# Mutations in a minibinder against urocanate hydratase

The target is urocanate hydratase from Lactococcus lactis.

Target sequence: MVHEELRNKETKEAVMSIDTRIQIINKGSETKQVIKFDKEERYKNLLFQMIEIEPDNPRWVAFLSNRAIEALIINEQYEKLICKHLFITNKYSKRIGNLKIHKYTKMLLEKYISYLILWKNYDKANELLKVGLLLYPNNMAFIFFKGMIQIESVKDLSKTYLIRDLKKIYRI

Starting minibinder sequence: MSKEFVLKNIGDEEAVEKIAEKYEEELENASEEEKEEVASEYLFFLFALGLYFANGGKKPYNLEDKEGFKKLVKSLIEILES

Structure prediction before any mutation:
């Protein structure tokens, strides 16, 4: 299998965190995965070109692929770039008054909160989740992120219990 | 809440919000004896919600397909064990 998410220790930890939460139901063939990798590389390069051509357009950051985000994280560029399109001051703020409101605000909040959770910055993530839920009270991504933070202290024990319970119920 | 009820309501935004509020309250109020089981149920709900996101805002399961549901359970166990 060609999986490019495990490039270094920090990238491996980031990819494993994302995969643990939502991403790893993998049914692809080797041929499909090779073709998918080539398309993702070309799409990443196109998005980076559009960001350079239209640096004030939040659309291109909002539609960054996971591969593009991984590249920006490795190069320590992602937080600066996403904060430029989320915050009037171009820097993190928990104040709703500093939030840029536009067509892509919800999507960018989801991406940035996911980033904060990935790096275990739960204080900032919770602060932005309060803002996100005020603006978008039914957003299931924010509900998911809030729950994941809330169970963090009991996560290992809850996993063990759930595995046992599921194996018992379904005779696996 | 039963696992079947949770899985049926994924995708209904109002129901999801109410389920989440209930689990938040139950976890906060759980005794030390209850906490593992409550958190386990909450984790199952969160997994179901995460699958919905990963599948482009669509349920990747049909509860009337017992073999498909058993495959879902096996996949969850693999993720939890990894």
């Amino acid at each position: 299998m060609v999986h490019e998410e495990l490039r270094n220790k920090e990238t491996k930890e980031a990819v494993m965190s994302i995969d643990t939460r939502i991403q790893i139901i993998n049914k692809g063939s080797e041929t499909k995965q090779v073709i998918k990798f080539d398309k993702e590389e070309r799409y990443k390069n196109l998005l980076f070109q559009m960001i350079e051509i239209e640096p004030d357009n939040p659309r291109w950051v909002a539609f960054l692929s996971n591969r593009a985000i991984e590249a920006l994280i490795i190069n320590e560029q992602y937080e600066k770039l996403i904060c430029k399109h989320l915050f009037i001051t171009n820097k993190y703020s928990k104040r709703i008054g500093n939030l840029k409101i536009h067509k892509y605000t919800k999507m960018l909040l989801e991406k940035y909160i996911s980033y904060l959770i990935l790096w275990k910055n739960y204080d900032k993530a919770n602060e932005l989740l309060k803002v996100g839920l005020l603006l978008y009270p039914n957003n299931m991504a924010f509900i998911f992120f809030k729950g994941m933070i809330q169970i963090e202290s009991v996560k290992d024990l809850s996993k063990t219990y759930l595995i046992r319970d599921l194996k018992k119920i379904y005779r696996i | 809440m039963s696992k079947e009820f949770v899985l049926k309501n994924i995708g209904d935004e109002e129901a999801v919000e109410k389920i989440a509020e209930k689990y938040e309250e139950e976890l906060e109020n759980a005794s030390e004896e209850e906490k593992e089981e409550v958190a386990s149920e909450y984790l199952f709900f969160l997994f179901a919600l995460g699958l919905y996101f990963a599948n482009g805002g669509k349920k990747p399961y049909n509860l009337e397909d017992k073999e498909g549901f058993k495959k879902l359970v096996k996949s969850l166990i693999e993720i939890l064990e990894s």

Every structure and every effect on binding described here comes from computation rather than experiment.

## Binder helices 2 and 3 along target residues 138 to 151

The first round changes alanine 20 to leucine in binder helix 2, where the alanine only grazes target Ile143. The mutation is predicted to hurt binding severely. The variant cannot be placed on the target with confidence, so its contacts are unknown. A plausible reading is that the site has room for a methyl group but not for a branched side chain. The starting sequence remains the working design.

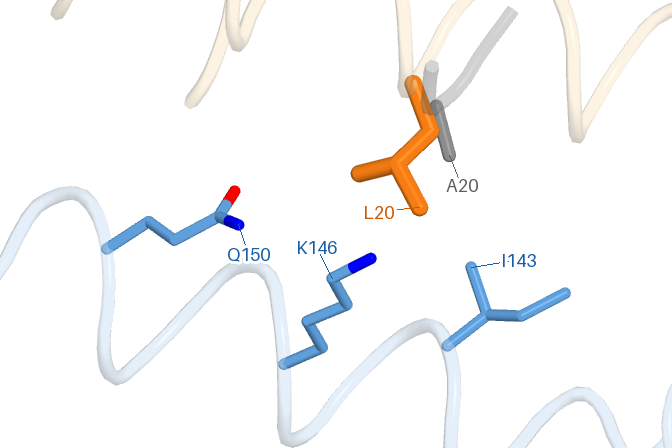
Alanine 20 to leucine, with the old side chain in gray, the new one in orange, and target Ile143, Lys146 and Gln150 in blue. In every panel, a dashed line is a polar contact in that particular model; some don't hold up in repeat predictions, and the text doesn't count them.

Round 2 changes glutamate 17 to lysine in helix 2, replacing a residue that hydrogen-bonds to target Asn138. In the model, this appears to improve binding. Lys17 rests against target Ile143 instead, while binder Leu27 loses touch with target Gln150. Lysine's long hydrocarbon stem may suit the isoleucine, though the reversed charge could also contribute. Lys17 joins the working design.

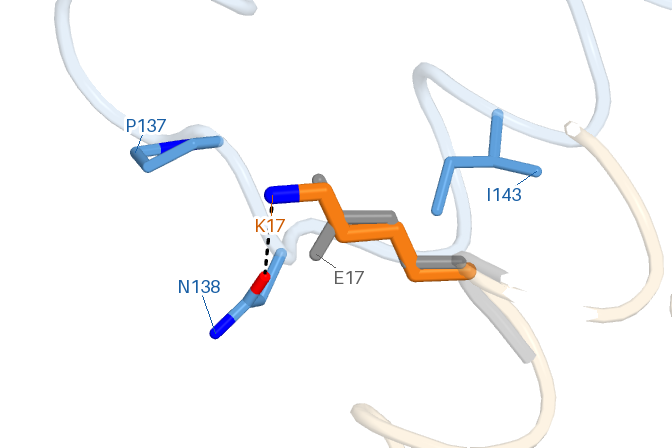
Glutamate 17 to lysine, with target Pro137, Asn138 and Ile143.

Round 3 changes tyrosine 42 to leucine in helix 3. The tyrosine lies against target Gly147 and Ile151 and hydrogen-bonds to Gln150. This variant is expected to bind less tightly than the working design and is set aside. Leu42 reaches only Ile151, the binder shifts, and its Leu49 parts from target Met140. The ring probably covers the space over the glycine and presents a hydroxyl to the glutamine, which leucine cannot do.

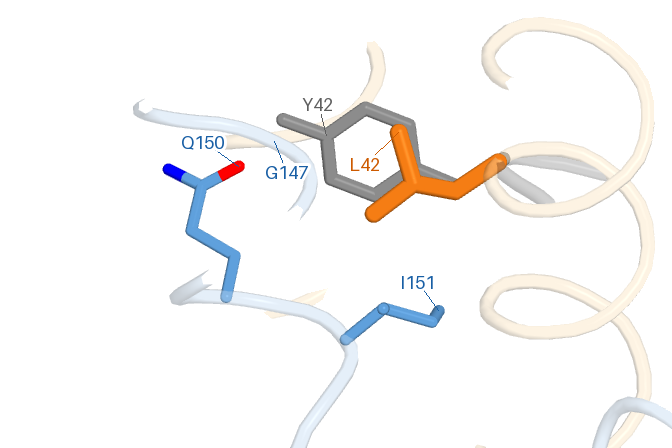
Tyrosine 42 to leucine, with the earlier binder superimposed on the new pose beside target Gly147, Gln150 and Ile151.

Round 4 changes glutamate 24 to leucine in helix 2. The glutamate forms a salt bridge with target Lys146 and both touches and hydrogen-bonds to Gln150. The variant's affinity is estimated to be lower than that of the working design, so Glu24 stays. Leu24 still meets Gln150 but makes neither polar bond. Binder Tyr42 also loses its hydrogen bond to Gln150, and binder Leu46 its contact with target Met148. The carboxylate seems to help organize this polar patch.

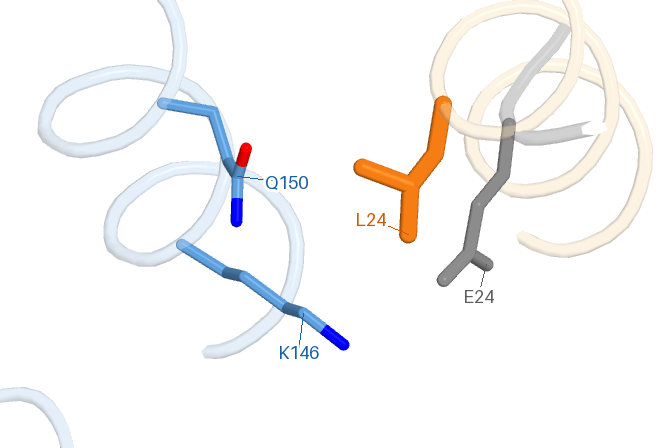
Glutamate 24 to leucine, with target Lys146 and Gln150.

Round 5 changes glutamate 13 to proline in helix 2, where the glutamate leans on target Asn138 and Met140. The mutation leaves predicted affinity about the same and is not carried forward. Pro13 keeps both partners, suggesting that these contacts need no charge. Proline often disrupts helices, but is probably tolerated here because it sits early in this one.

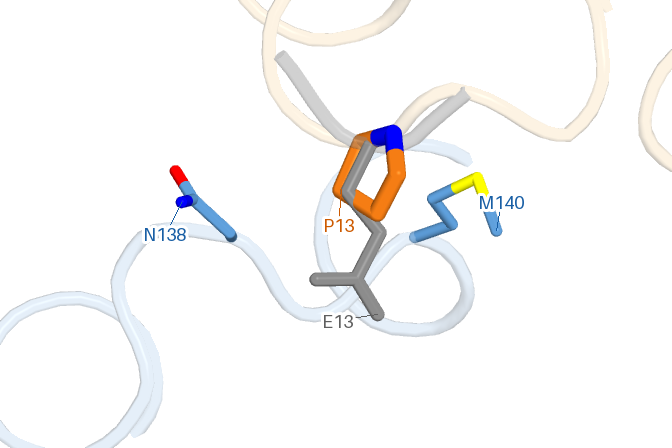
Glutamate 13 to proline, with target Asn138 and Met140.

## Binder helices 3 and 4 around target Leu162 and Leu166

Round 6 concerns serine 40 to phenylalanine in helix 3. The serine sits against target Tyr161 and Leu162 and hydrogen-bonds to the Leu162 backbone. The mutation greatly weakens computed binding and is dropped. Phe40 adds target Leu157 and Ser158 to its neighbors but lacks the hydrogen bond. Some contacts form elsewhere, while binder Lys3, Glu36 and Glu37 separate from target Leu166, Leu157 and Tyr161, respectively. The bulky ring probably disturbs a close fit between the helices.

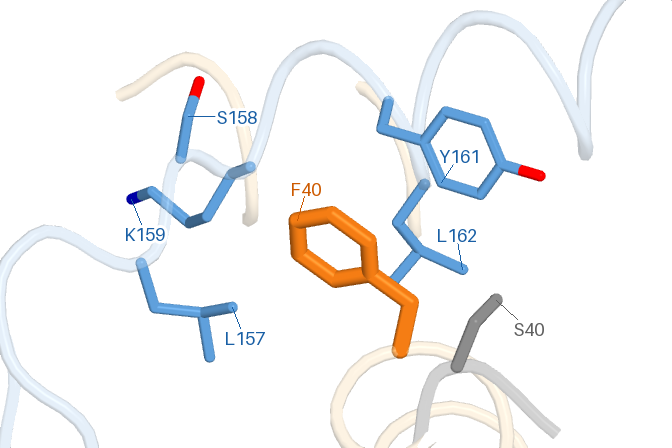
Serine 40 to phenylalanine, with target Leu157, Ser158, Lys159, Tyr161 and Leu162.

Round 7 changes valine 73 to lysine in helix 4, where the valine nestles among target Leu166, Tyr170 and Ile172. This appears to impair modelled binding, and Val73 is retained. Lys73 keeps Leu166 and Tyr170, but both it and binder Lys70 are out of contact with Ile172. New contacts from helix 2 to target Gln150 and Ile151 do not compensate. The likely cost is placing a charge in a largely nonpolar cluster.

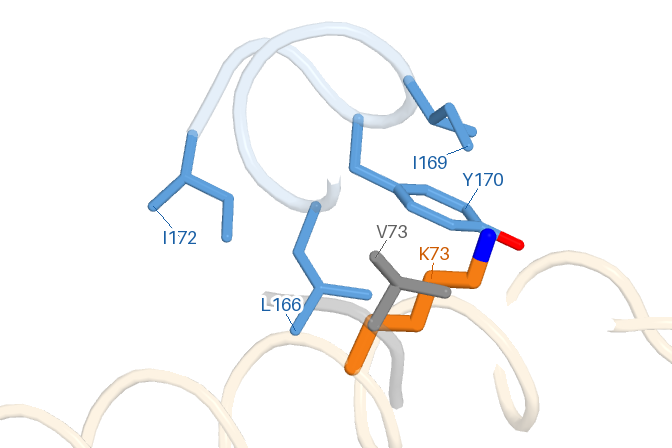
Valine 73 to lysine, with target Leu166, Ile169, Tyr170 and Ile172.

Round 8 changes leucine 43 to glutamine in helix 3. The leucine contacts target Ile151, Ser158, Lys159 and Leu162. By prediction, the variant should bind about as well as the working design, which stays unchanged. Gln43 keeps the Ile151, Lys159 and Leu162 contacts and hydrogen-bonds to Ser158 and the Lys159 backbone. These bonds may only repay the cost of removing an amide from water.

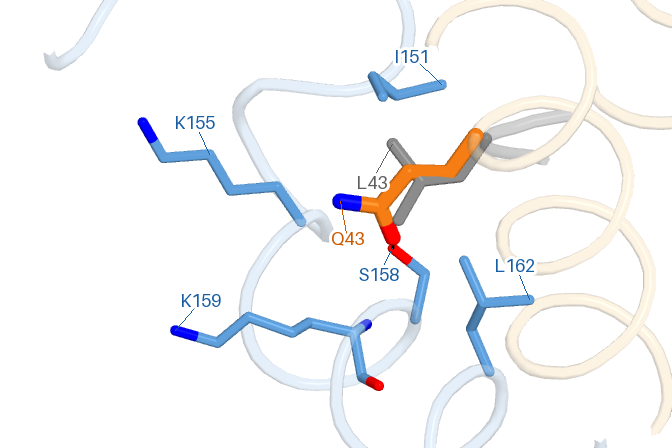
Leucine 43 to glutamine, with target Ile151, Lys155, Ser158, Lys159 and Leu162.

Round 9 changes leucine 43 to phenylalanine, in the same site between target Ile151 and Leu162. Estimated affinity is close to that of the working design, and Leu43 stays. Phe43 keeps the leucine's partners and adds target Lys155, but binder Lys35 and Ala39 leave target Val154, and binder Ser40 no longer packs against Leu162. Gains and losses may cancel at a site that seems to accept varied side chains.

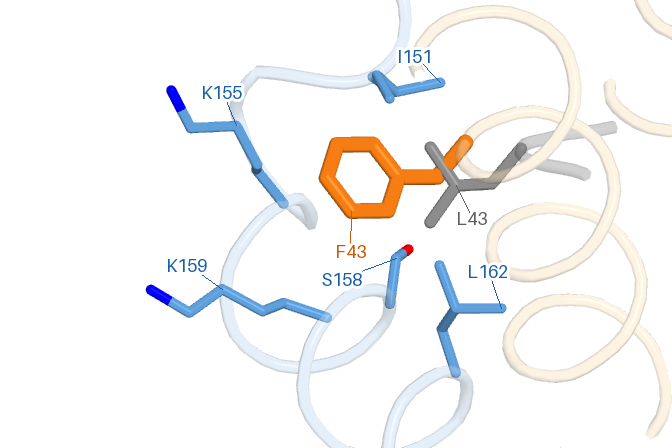
Leucine 43 to phenylalanine, with target Ile151, Lys155, Ser158, Lys159 and Leu162.

Round 10 changes serine 40 to asparagine, again replacing the residue that touches target Tyr161 and bonds to the Leu162 backbone. The mutation severely compromises predicted affinity and is not kept. Asn40 still touches Tyr161 and Leu162 but hydrogen-bonds to target Asp165 instead, and binder Glu37 loses Tyr161, among other changes. Asparagine and phenylalanine are both larger than serine and both forfeit the backbone bond, so small size, that bond or both probably matter here.

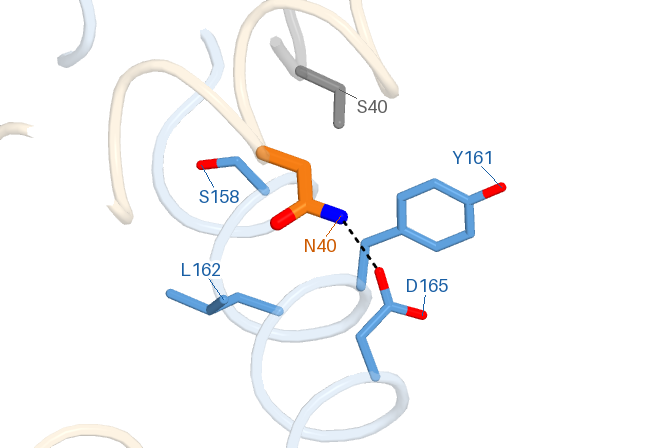
Serine 40 to asparagine, with target Ser158, Tyr161, Leu162 and Asp165.

## Salt bridges to target Lys146 and Lys167

The subject of round 11 is glutamate 24 to arginine, at the helix 2 position that pairs with target Lys146 and hydrogen-bonds to Gln150. It is predicted to hurt binding badly, and Glu24 stays. Arg24 touches Gln150 without the hydrogen bond and brings a positive charge close to Lys146. Leucine only removes the attraction, whereas arginine presumably turns it into repulsion, which would explain the larger loss.

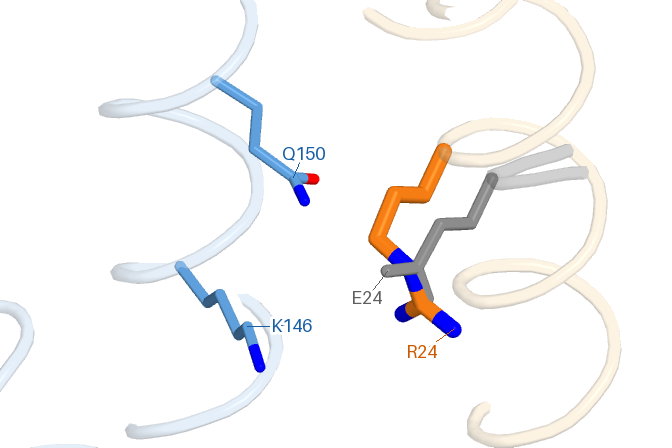
Glutamate 24 to arginine, with target Lys146 and Gln150.

Round 12 changes glutamate 81 to aspartate near the end of helix 4. The glutamate touches target Ile163 and forms a salt bridge with Lys167. The mutation appears to have essentially no effect on computed binding and is not adopted. The shorter Asp81 keeps Ile163 but loses the bridge. That pairing may be worth little because chain ends tend to be mobile and exposed to water.

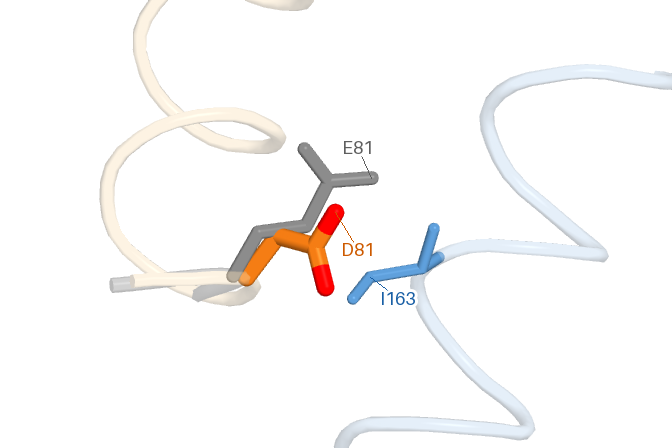
Glutamate 81 to aspartate, with the earlier binder superimposed on the new pose beside target Ile163.

## The surface around target Met140

Round 13 changes phenylalanine 53 to methionine in helix 3, where the ring lies on target Met140, Ala141 and Phe144. The variant is expected to bind more tightly than the working design and replaces it, carrying Lys17 along. Met53 has the same partners as the ring. Elsewhere, binder Leu27 regains target Gln150, and Lys17 leaves target Ile143. The contacts do not clearly explain the gain, though a flexible side chain may fit this nonpolar surface more closely.

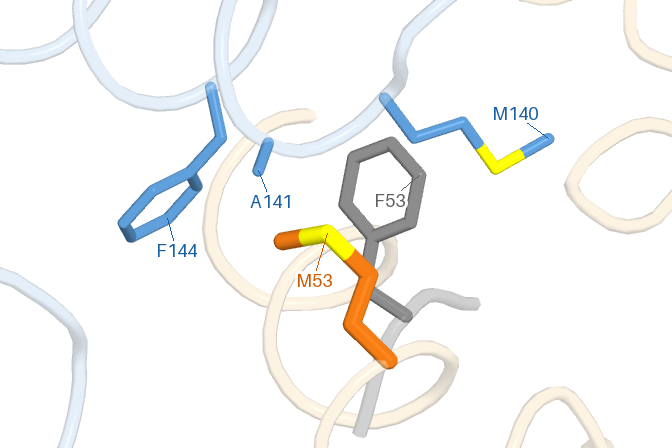
Phenylalanine 53 to methionine, with target Met140, Ala141 and Phe144.

Round 14 changes isoleucine 10 to lysine in helix 1, where the isoleucine makes only glancing contact with target Met140. Affinity is estimated to be far lower than that of the working design, which keeps Ile10. Lys10 finds no lasting partner on the target, and the binder shifts. Its Lys3 and Ser40 lose their packing against target Leu166 and Leu162, respectively, and its Lys70 loses a hydrogen bond to the backbone of target Arg171. Ile10 may support the binder's own fold, a role poorly suited to a charged residue.

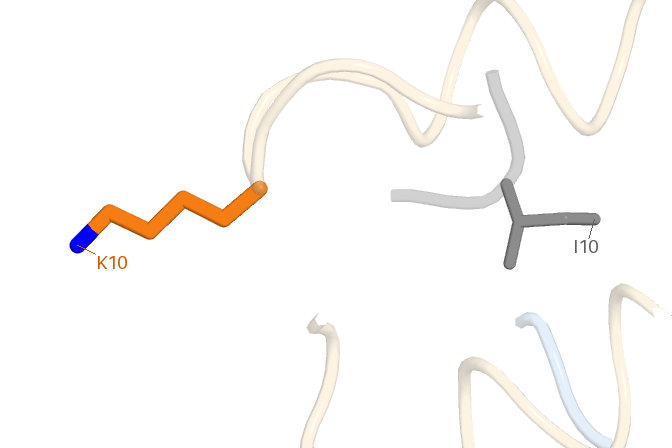
Isoleucine 10 to lysine, with the earlier binder superimposed on the new pose and no target residue near enough to draw.

Round 15 changes glutamate 13 to leucine in helix 2, where the glutamate now touches only target Met140. The mutation spares predicted affinity without raising it and is not retained. Leu13 touches both Met140 and Asn138, and binder Lys17 gains a hydrogen bond to the latter. Together with the proline result, this suggests that side-chain identity matters little here.

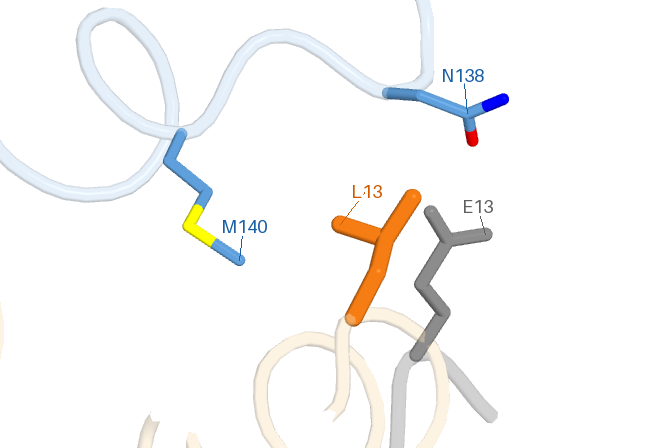
Glutamate 13 to leucine, with target Asn138 and Met140.

## The whole interface

The best design is that of round 13, combining glutamate 17 to lysine with phenylalanine 53 to methionine. It is predicted to bind far better than the starting design, and its interface is modelled with confidence.

Final sequence: MSKEFVLKNIGDEEAVKKIAEKYEEELENASEEEKEEVASEYLFFLFALGLYMANGGKKPYNLEDKEGFKKLVKSLIEILES

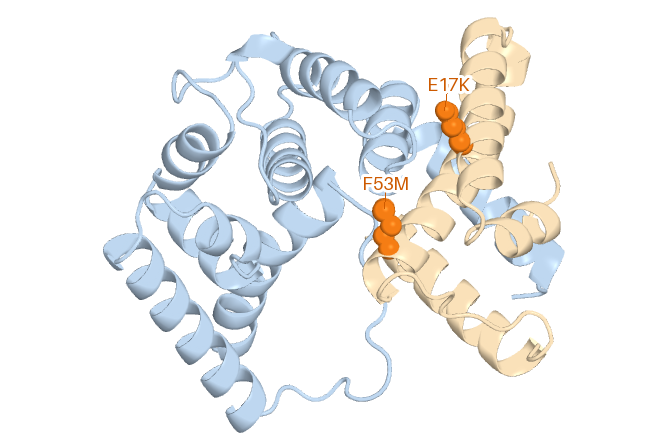
The final complex, with the target in pale blue, the binder in pale orange, and the mutated side chains Lys17 and Met53 as orange spheres.

The predictions favor a largely nonpolar binder face built from helices 3 and 4. Binder Leu46, Leu49 and Met53 cover the target between Met140 and Met148, with methionine preferred to phenylalanine at position 53. Binder Val73, Leu76, Ile77 and Leu80 cover the stretch from target Lys159 to Ile172. Of these positions, only 53 and 73 are probed by mutation.

Particular polar contacts are also favored: an acid at binder position 24 for target Lys146 and Gln150, a tyrosine at 42 for Gly147 and Gln150, and a small serine at 40 for the Leu162 backbone. Lysine is preferred to glutamate at 17, although it has no steady target contact in the final model. Binder positions 13, 43 and 81 tolerate the substitutions tried.

The predictions argue against added bulk at binder positions 20 and 40, leucine at 42, a nonpolar or positive residue at 24, and lysine at 10 or 73. Ala20 and Ile10 show that a residue with little target contact is not necessarily free to change.